# Mutating a minibinder against 8-oxo-dGTP diphosphatase

The surface covered by this 89-residue minibinder spanned several strands, a loop and a C-terminal helix of 8-oxo-dGTP diphosphatase from a Bacteroidales bacterium. All structures and changes in binding described here came from computation, not experiment.

Target sequence: MSAILRVTCAVIYDQGRVFAARRGPSGQQALKWEFPGGKIEAGETEEECLHRELAEELQMKVHIIARLQSFVHDYPGFTIELLPFFCRLLKPGHLALEHTNTGWFTPVELMGLDWAEADVALMEYVVMGLL

Starting binder sequence: QTVIEDLAEALAAFAKLSRAKNYTKKDIEELIRLFKRFVKANPEFKKELDEFVDRYDKQAKDPKQYNKFFNELKKFFPRAAFKILLEND

Folding the sequences together gives this model.
Amino acid sequence: MSAILRVTCAVIYDQGRVFAARRGPSGQQALKWEFPGGKIEAGETEEECLHRELAEELQMKVHIIARLQSFVHDYPGFTIELLPFFCRLLKPGHLALEHTNTGWFTPVELMGLDWAEADVALMEYVVMGLL
Amino acid sequence: QTVIEDLAEALAAFAKLSRAKNYTKKDIEELIRLFKRFVKANPEFKKELDEFVDRYDKQAKDPKQYNKFFNELKKFFPRAAFKILLEND
């Protein structure tokens, strides 16, 4: 029986661009691009998790516009269930505390990034919705 | 805010079906009903959905066609959703 990891993430929109962050150099999806977020901890709602992870990883505060559909990705030995939120940044700026790179990308530019496998379907959905 | 609630219902129904291998007439018609509610105030997407429904009514005669029309709704949904979300933010 595979473990299912429930992972929130943020699709942060600003003036035609979407925020993406590049993972650090260790781990299975090292140096791949992702939508920032993290695993839900015991006793947290999805929204609490998202806000906590963005604060911890990026010192970002967002307004959640809406929950998007979930995306499921199977890795060997476990499954990721991505729980995405469409967001707007509350004030400009961030500090990347865990990621090696960050950036704001147009939908066309998003397609050119080297995405973590679990994030590809969400990226495609976002591109389809924003082109 | 009411449009956001309508979108959330459509999203939940769509997400529930996302792992299905095959789709029924009931599945398609449930999505059509929900999509009509969340696009009703947007003339461009309302028109596009009405045209979709007309083709569906004329062509969807068997199970193989239901999968085809579900895939068209799958492409329609993100375009309508993001546009409406941005208009209502």

Helix 1 of the starting binder laid L11 against target loop residues L68 and Q69. Helix 4 set P78, F82, L85 and L86 on a largely hydrophobic patch, and the binder's terminal D89 formed a salt bridge with target R88. Each trial mutated the parent sequence, meaning the best binder so far.

## Trial 1: L49A

L49A was predicted to destabilize the complex severely, and no reliable binding pose emerged. Binder L49, in helix 3, had made no steady target contact, so its bulk may have supported the binder's own fold.

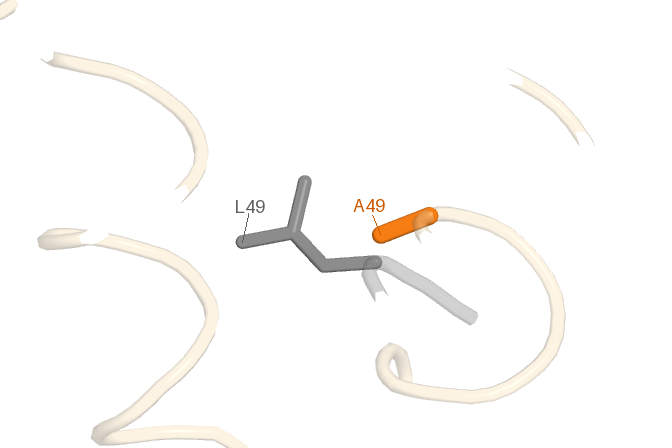
Binder L49A is shown with the old side chain gray and the new one orange; target residues, blue in these close-ups, are too distant to appear here. The close-ups each come from a single predicted structure, whose polar contacts are dashed; the text goes by what most predictions agree on, which may be fewer bonds.

## Trial 2: L11F and F82A

With L11F and F82A, predicted affinity fell sharply, and the binder could not be placed with confidence. Binder F82 had nestled among target L68, F86, Y125, V126, G129 and L130. Alanine probably left that patch unfilled, although the larger ring at binder position 11 may also have interfered.

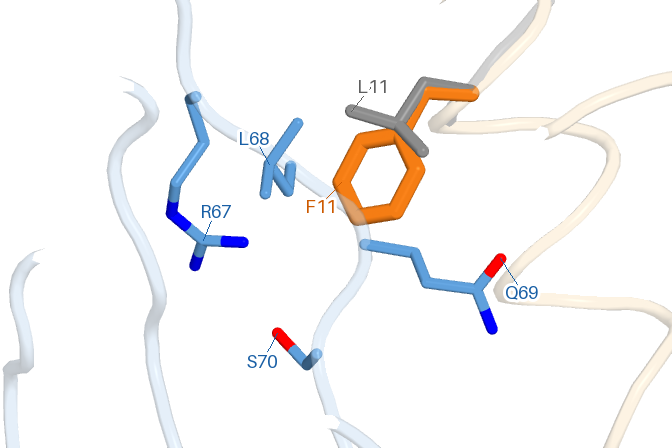
Binder L11F, overlaid on the parent pose, is shown beside target R67, L68, Q69 and S70.

## Trial 3: F82E and D89Q

The F82E and D89Q variant was far inferior by the score and had no dependable pose. Burying glutamate in a hydrophobic patch was probably costly, and neutral glutamine could not preserve the salt bridge to target R88.

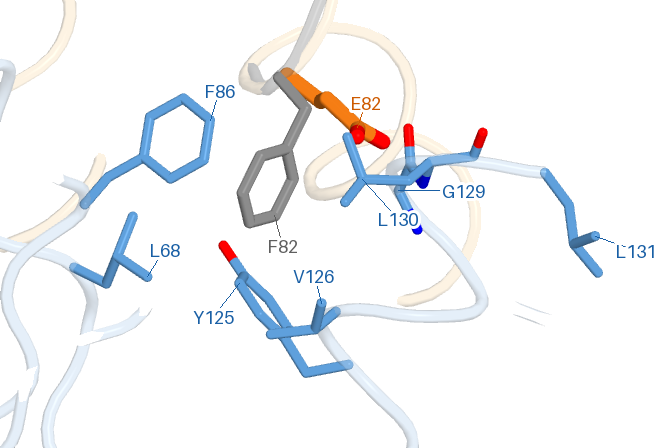
Binder F82E, overlaid on the parent pose, is shown among target L68, F86, Y125, V126 and L130.

## Trial 4: P78N and D89Y

Together, P78N and D89Y were predicted to weaken binding. Binder position 78 traded packing against target Y125 and M128 for a hydrogen bond to Q69. Binder Y89 lay against target I65, F86 and R88 without a salt bridge. The new contacts apparently did not repay the losses.

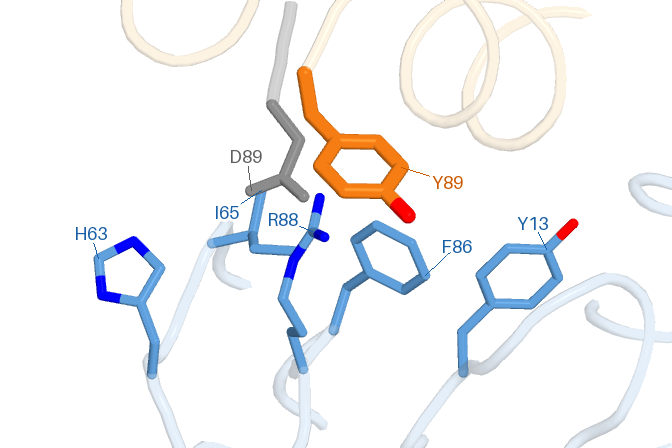
Binder D89Y is shown near target Y13, I65, F86 and R88.

## Trial 5: P78F and L86I

The variant carrying P78F and L86I was predicted to bind much more weakly, and its placement was uncertain. Phenylalanine may have crowded target Y125 and M128, or branched isoleucine may have fitted poorly against target Y13 and F86.

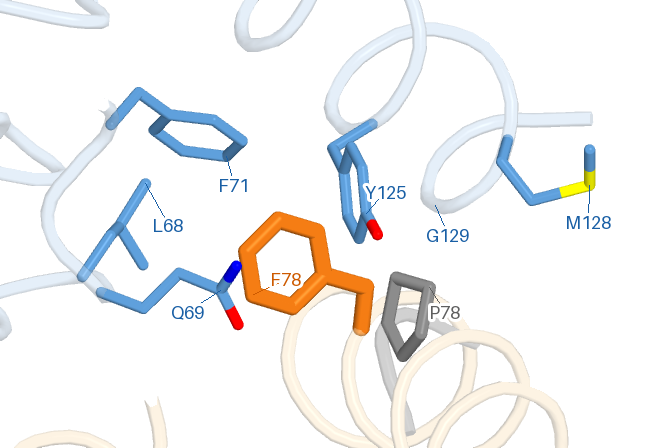
Binder P78F is shown with target Q69, Y125 and M128.

## Trial 6: L11E and D89S

L11E with D89S was predicted to strengthen binding, and both mutations entered the parent sequence. Binder E11 kept leucine's contacts with target L68 and Q69 while adding hydrogen bonds to the Q69 backbone, its side chain and Y125. Binder R19 also reached target V72. These gains plausibly outweighed losses that included the salt bridge from binder position 89 to target R88.

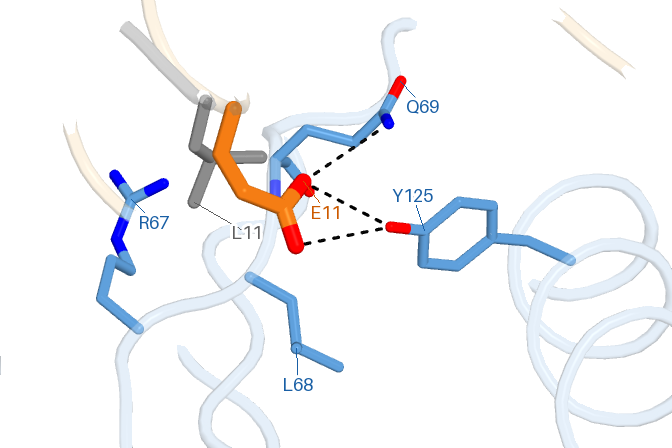
Binder L11E is shown beside target L68, Q69 and Y125.

## Trial 7: L85F and L86V

Predicted affinity fell steeply with L85F and L86V. Binder F85 spread across target Y13, I65, F86 and R88, while binder V86 retained only target Y13. The pose shifted, and binder E11 lost its hydrogen bonds to target Q69, suggesting that local packing came at the expense of overall fit.

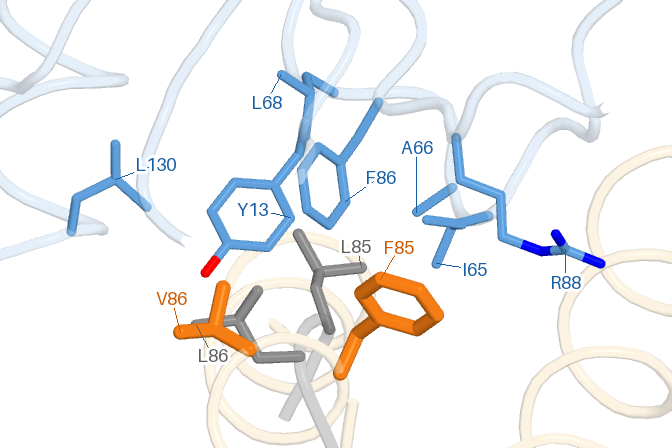
Binder L85F and L86V are shown with target Y13, I65, F86 and R88.

## Trial 8: K74F

K74F was predicted to destabilize the complex. At this helix 4 position, lysine and phenylalanine both merely grazed target M128. The ring thus added little packing, while binder E11 lost a hydrogen bond to target Q69.

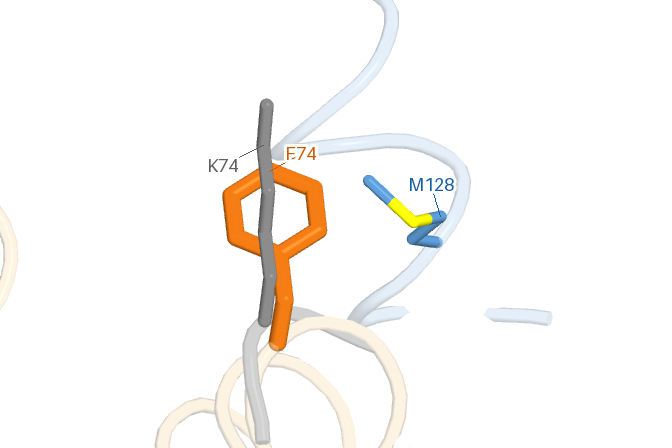
Binder K74F is shown near target M128.

## Trial 9: A8Q and R79K

Predicted affinity rose with A8Q and R79K, and both were carried forward. In helix 1, alanine had made no lasting target contact, whereas glutamine reached target A66 and R67 and hydrogen-bonded to the R67 backbone. Binder position 79 only brushed target M128 and G129 before and after. A8Q was therefore the likelier contributor, although it was not tested alone.

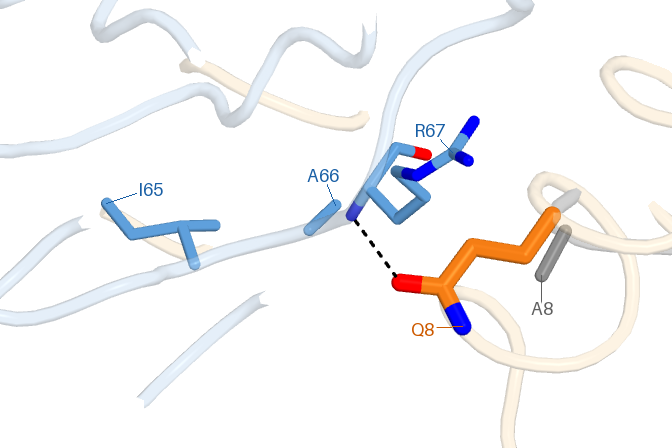
Binder A8Q is shown beside target I65, A66 and R67.

## Trial 10: Q8L and R19S

Q8L and R19S were predicted to weaken binding greatly. Leucine's side chain could not hydrogen-bond to the target R67 backbone. In the parent sequence, binder loop residue R19 had rested on target V72 and formed a salt bridge with D74, and the short serine kept neither contact. Either mutation could have contributed.

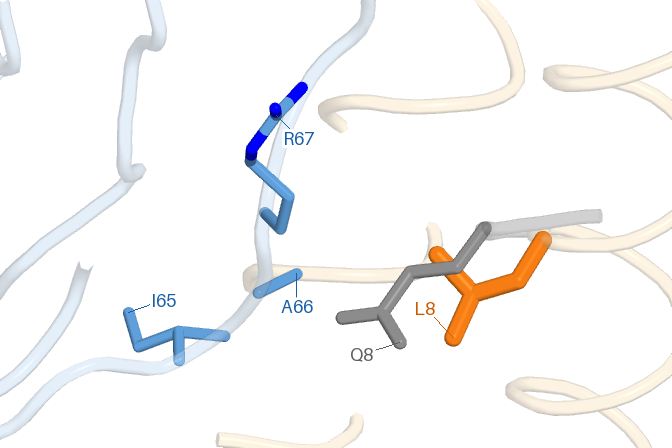
Binder Q8L is shown with target I65, A66 and R67.

## Trial 11: P78A and I84V

The combination of P78A and I84V was inferior by the score. Alanine preserved proline's contacts with target Y125 and M128, and binder position 84, also in helix 4, had no steady target contact in either form. The contacts did not explain the decline.

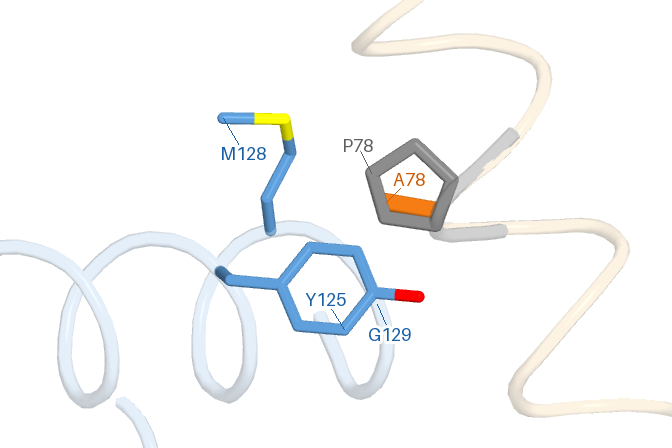
Binder P78A is shown next to target Y125, M128 and G129.

## Trial 12: Q8H and S89N

Introducing Q8H and S89N was predicted to destabilize the complex substantially. Binder N89 gained a backbone hydrogen bond with target R88, but histidine scarcely reached target A66 and R67. Binder E11 also lost its hydrogen bond to target Y125, and binder R19 its salt bridge. These polar losses probably outweighed the gain at the terminus.

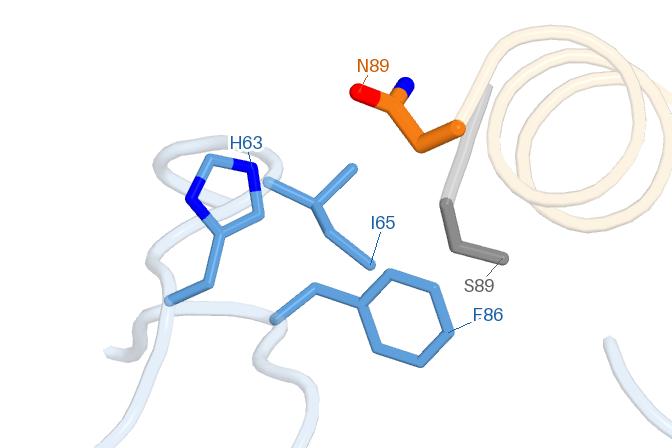
Binder S89N is shown near target H63, I65 and F86.

## Trial 13: E11F and F82T

With E11F and F82T, the design was predicted to bind far more weakly. Binder F11 still lay against target L68 and Q69 but lacked glutamate's hydrogen bonds. The smaller binder T82 kept target G129 and L130 but lost F86, Y125 and V126. Polar and hydrophobic contacts were lost together, so their costs could not be separated.

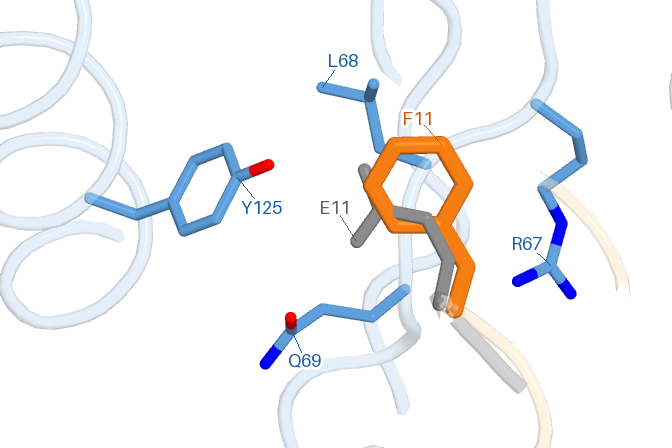
Binder E11F is shown beside target L68, Q69 and Y125.

## Trial 14: R19K and F77Y

A large fall in predicted affinity followed R19K and F77Y. Tyrosine preserved the contact with target Y125, but lysine, despite its positive charge, held neither target V72 nor D74. Arginine's reach and broad charged group may have mattered. Binder Q8 also lost its hydrogen bond to target R67.

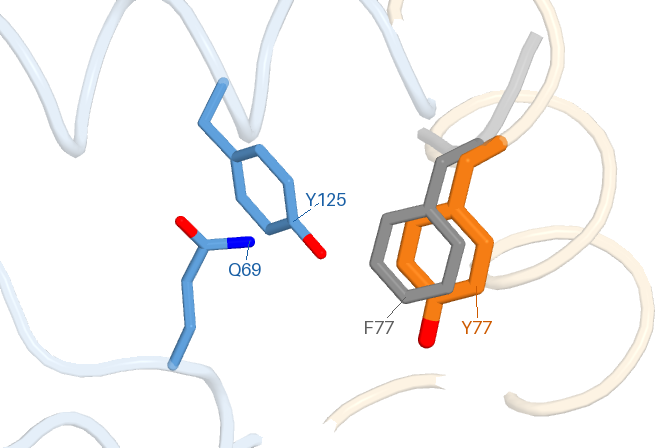
Binder F77Y is shown with target Q69 and Y125.

## Trial 15: K79V and L86N

K79V with L86N was much inferior by the score and yielded no trustworthy pose. Binder K79 had been peripheral, whereas binder L86 had met target Y13 and F86. Polar asparagine probably suited those rings poorly, and both replacements may have weakened helix 4.

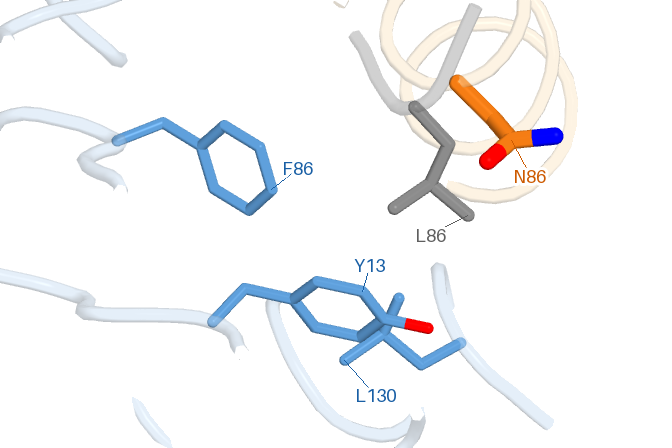
Binder L86N, overlaid on the parent pose, is shown near target Y13, F86 and L130.

## Trial 16: R19M and L86H

R19M and L86H were predicted to weaken binding severely. Histidine gained a hydrogen bond to target Y13 but left F86, while uncharged methionine lost target V72 and D74. The hydrogen bond from binder Q8 also disappeared, and the new bond apparently could not compensate.

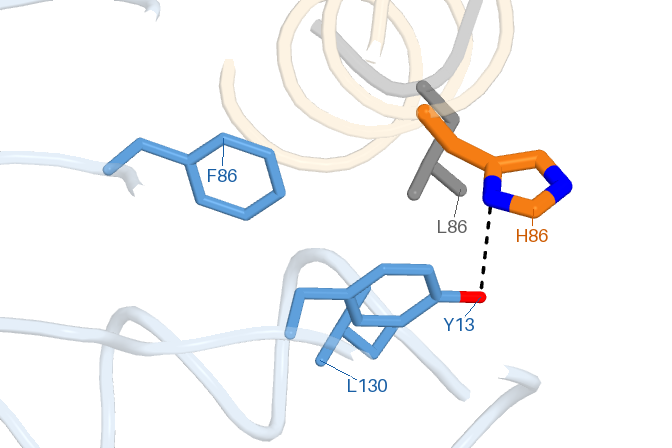
Binder L86H is shown beside target Y13, F86 and L130.

## Trial 17: F77Q

F77Q was predicted to stabilize the complex and joined the parent sequence. In helix 4, phenylalanine had rested against target Y125, whereas glutamine only skimmed target Q69 and Y125. The contacts did not account for the improvement, though a polar side chain may have suited this edge of the interface.

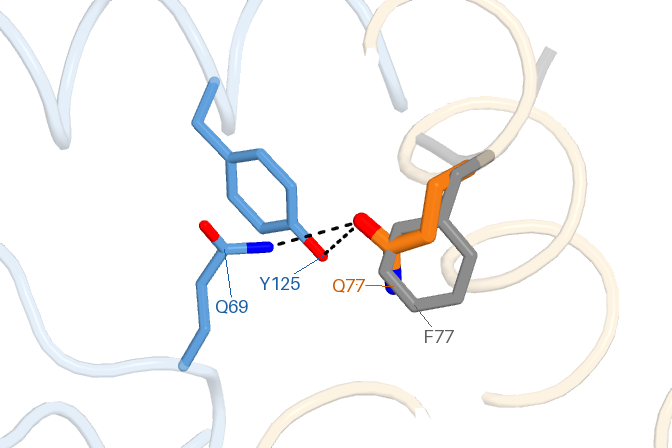
Binder F77Q is shown with target Q69 and Y125.

## Trial 18: N67R and K74F

Predicted affinity fell sharply with N67R and K74F, both in helix 4. Binder position 67 still made no steady target contact, and binder F74 only grazed target Q69 and M128. Binder Q8 lost its hold on target A66 and R67, suggesting an indirect effect.

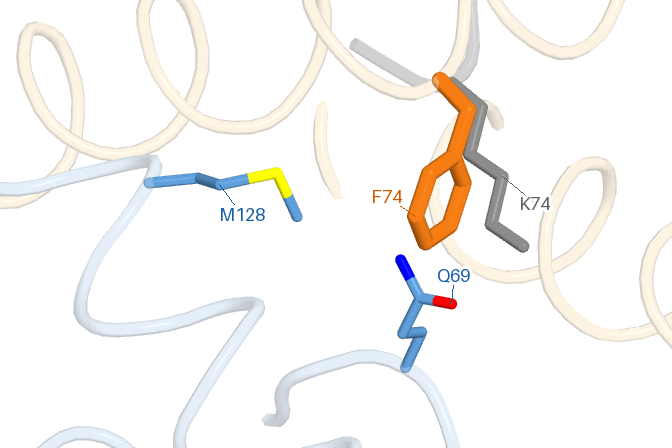
Binder K74F is shown near target Q69 and M128.

## The final design: A8Q, L11E, F77Q, R79K and D89S

The best design came from trial 17. It was far superior to the start by the score, and its interface was modelled with confidence.

Final binder sequence: QTVIEDLQEAEAAFAKLSRAKNYTKKDIEELIRLFKRFVKANPEFKKELDEFVDRYDKQAKDPKQYNKFFNELKKFQPKAAFKILLENS

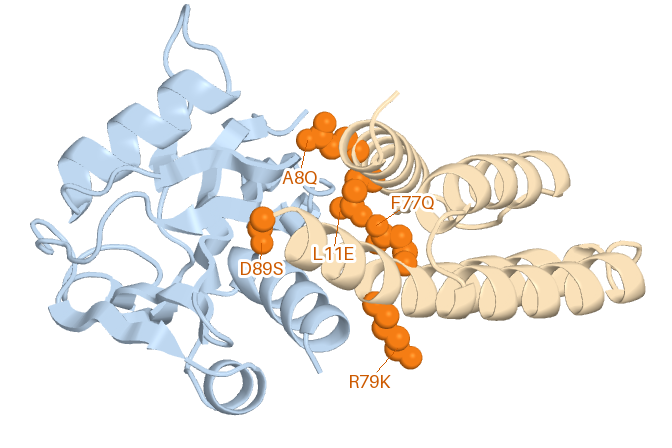
The final complex is shown with the target pale blue, the binder pale orange and the side chains that differ from the start as orange spheres.

The predictions favored a hydrophobic centre on binder helix 4: a large aromatic residue at 82 against target F86 and the C-terminal helix, proline at 78 against target Y125 and M128, and leucines at 85 and 86 against target F86 and Y13. Beside it, they favored long polar side chains, with binder Q8 reaching the target R67 backbone, binder E11 bonding to target Q69 and Y125, and binder R19 pairing with target D74. Glutamine was preferred to phenylalanine at binder position 77, and serine was acceptable at 89.

The predictions disfavored small or charged residues at binder position 82, polar residues at 86, added bulk at 85 and replacement of Q8 or R19, although these lessons rested on paired mutations. Single mutations argued against phenylalanine at binder position 74 and against trimming binder L49, which lay away from the interface.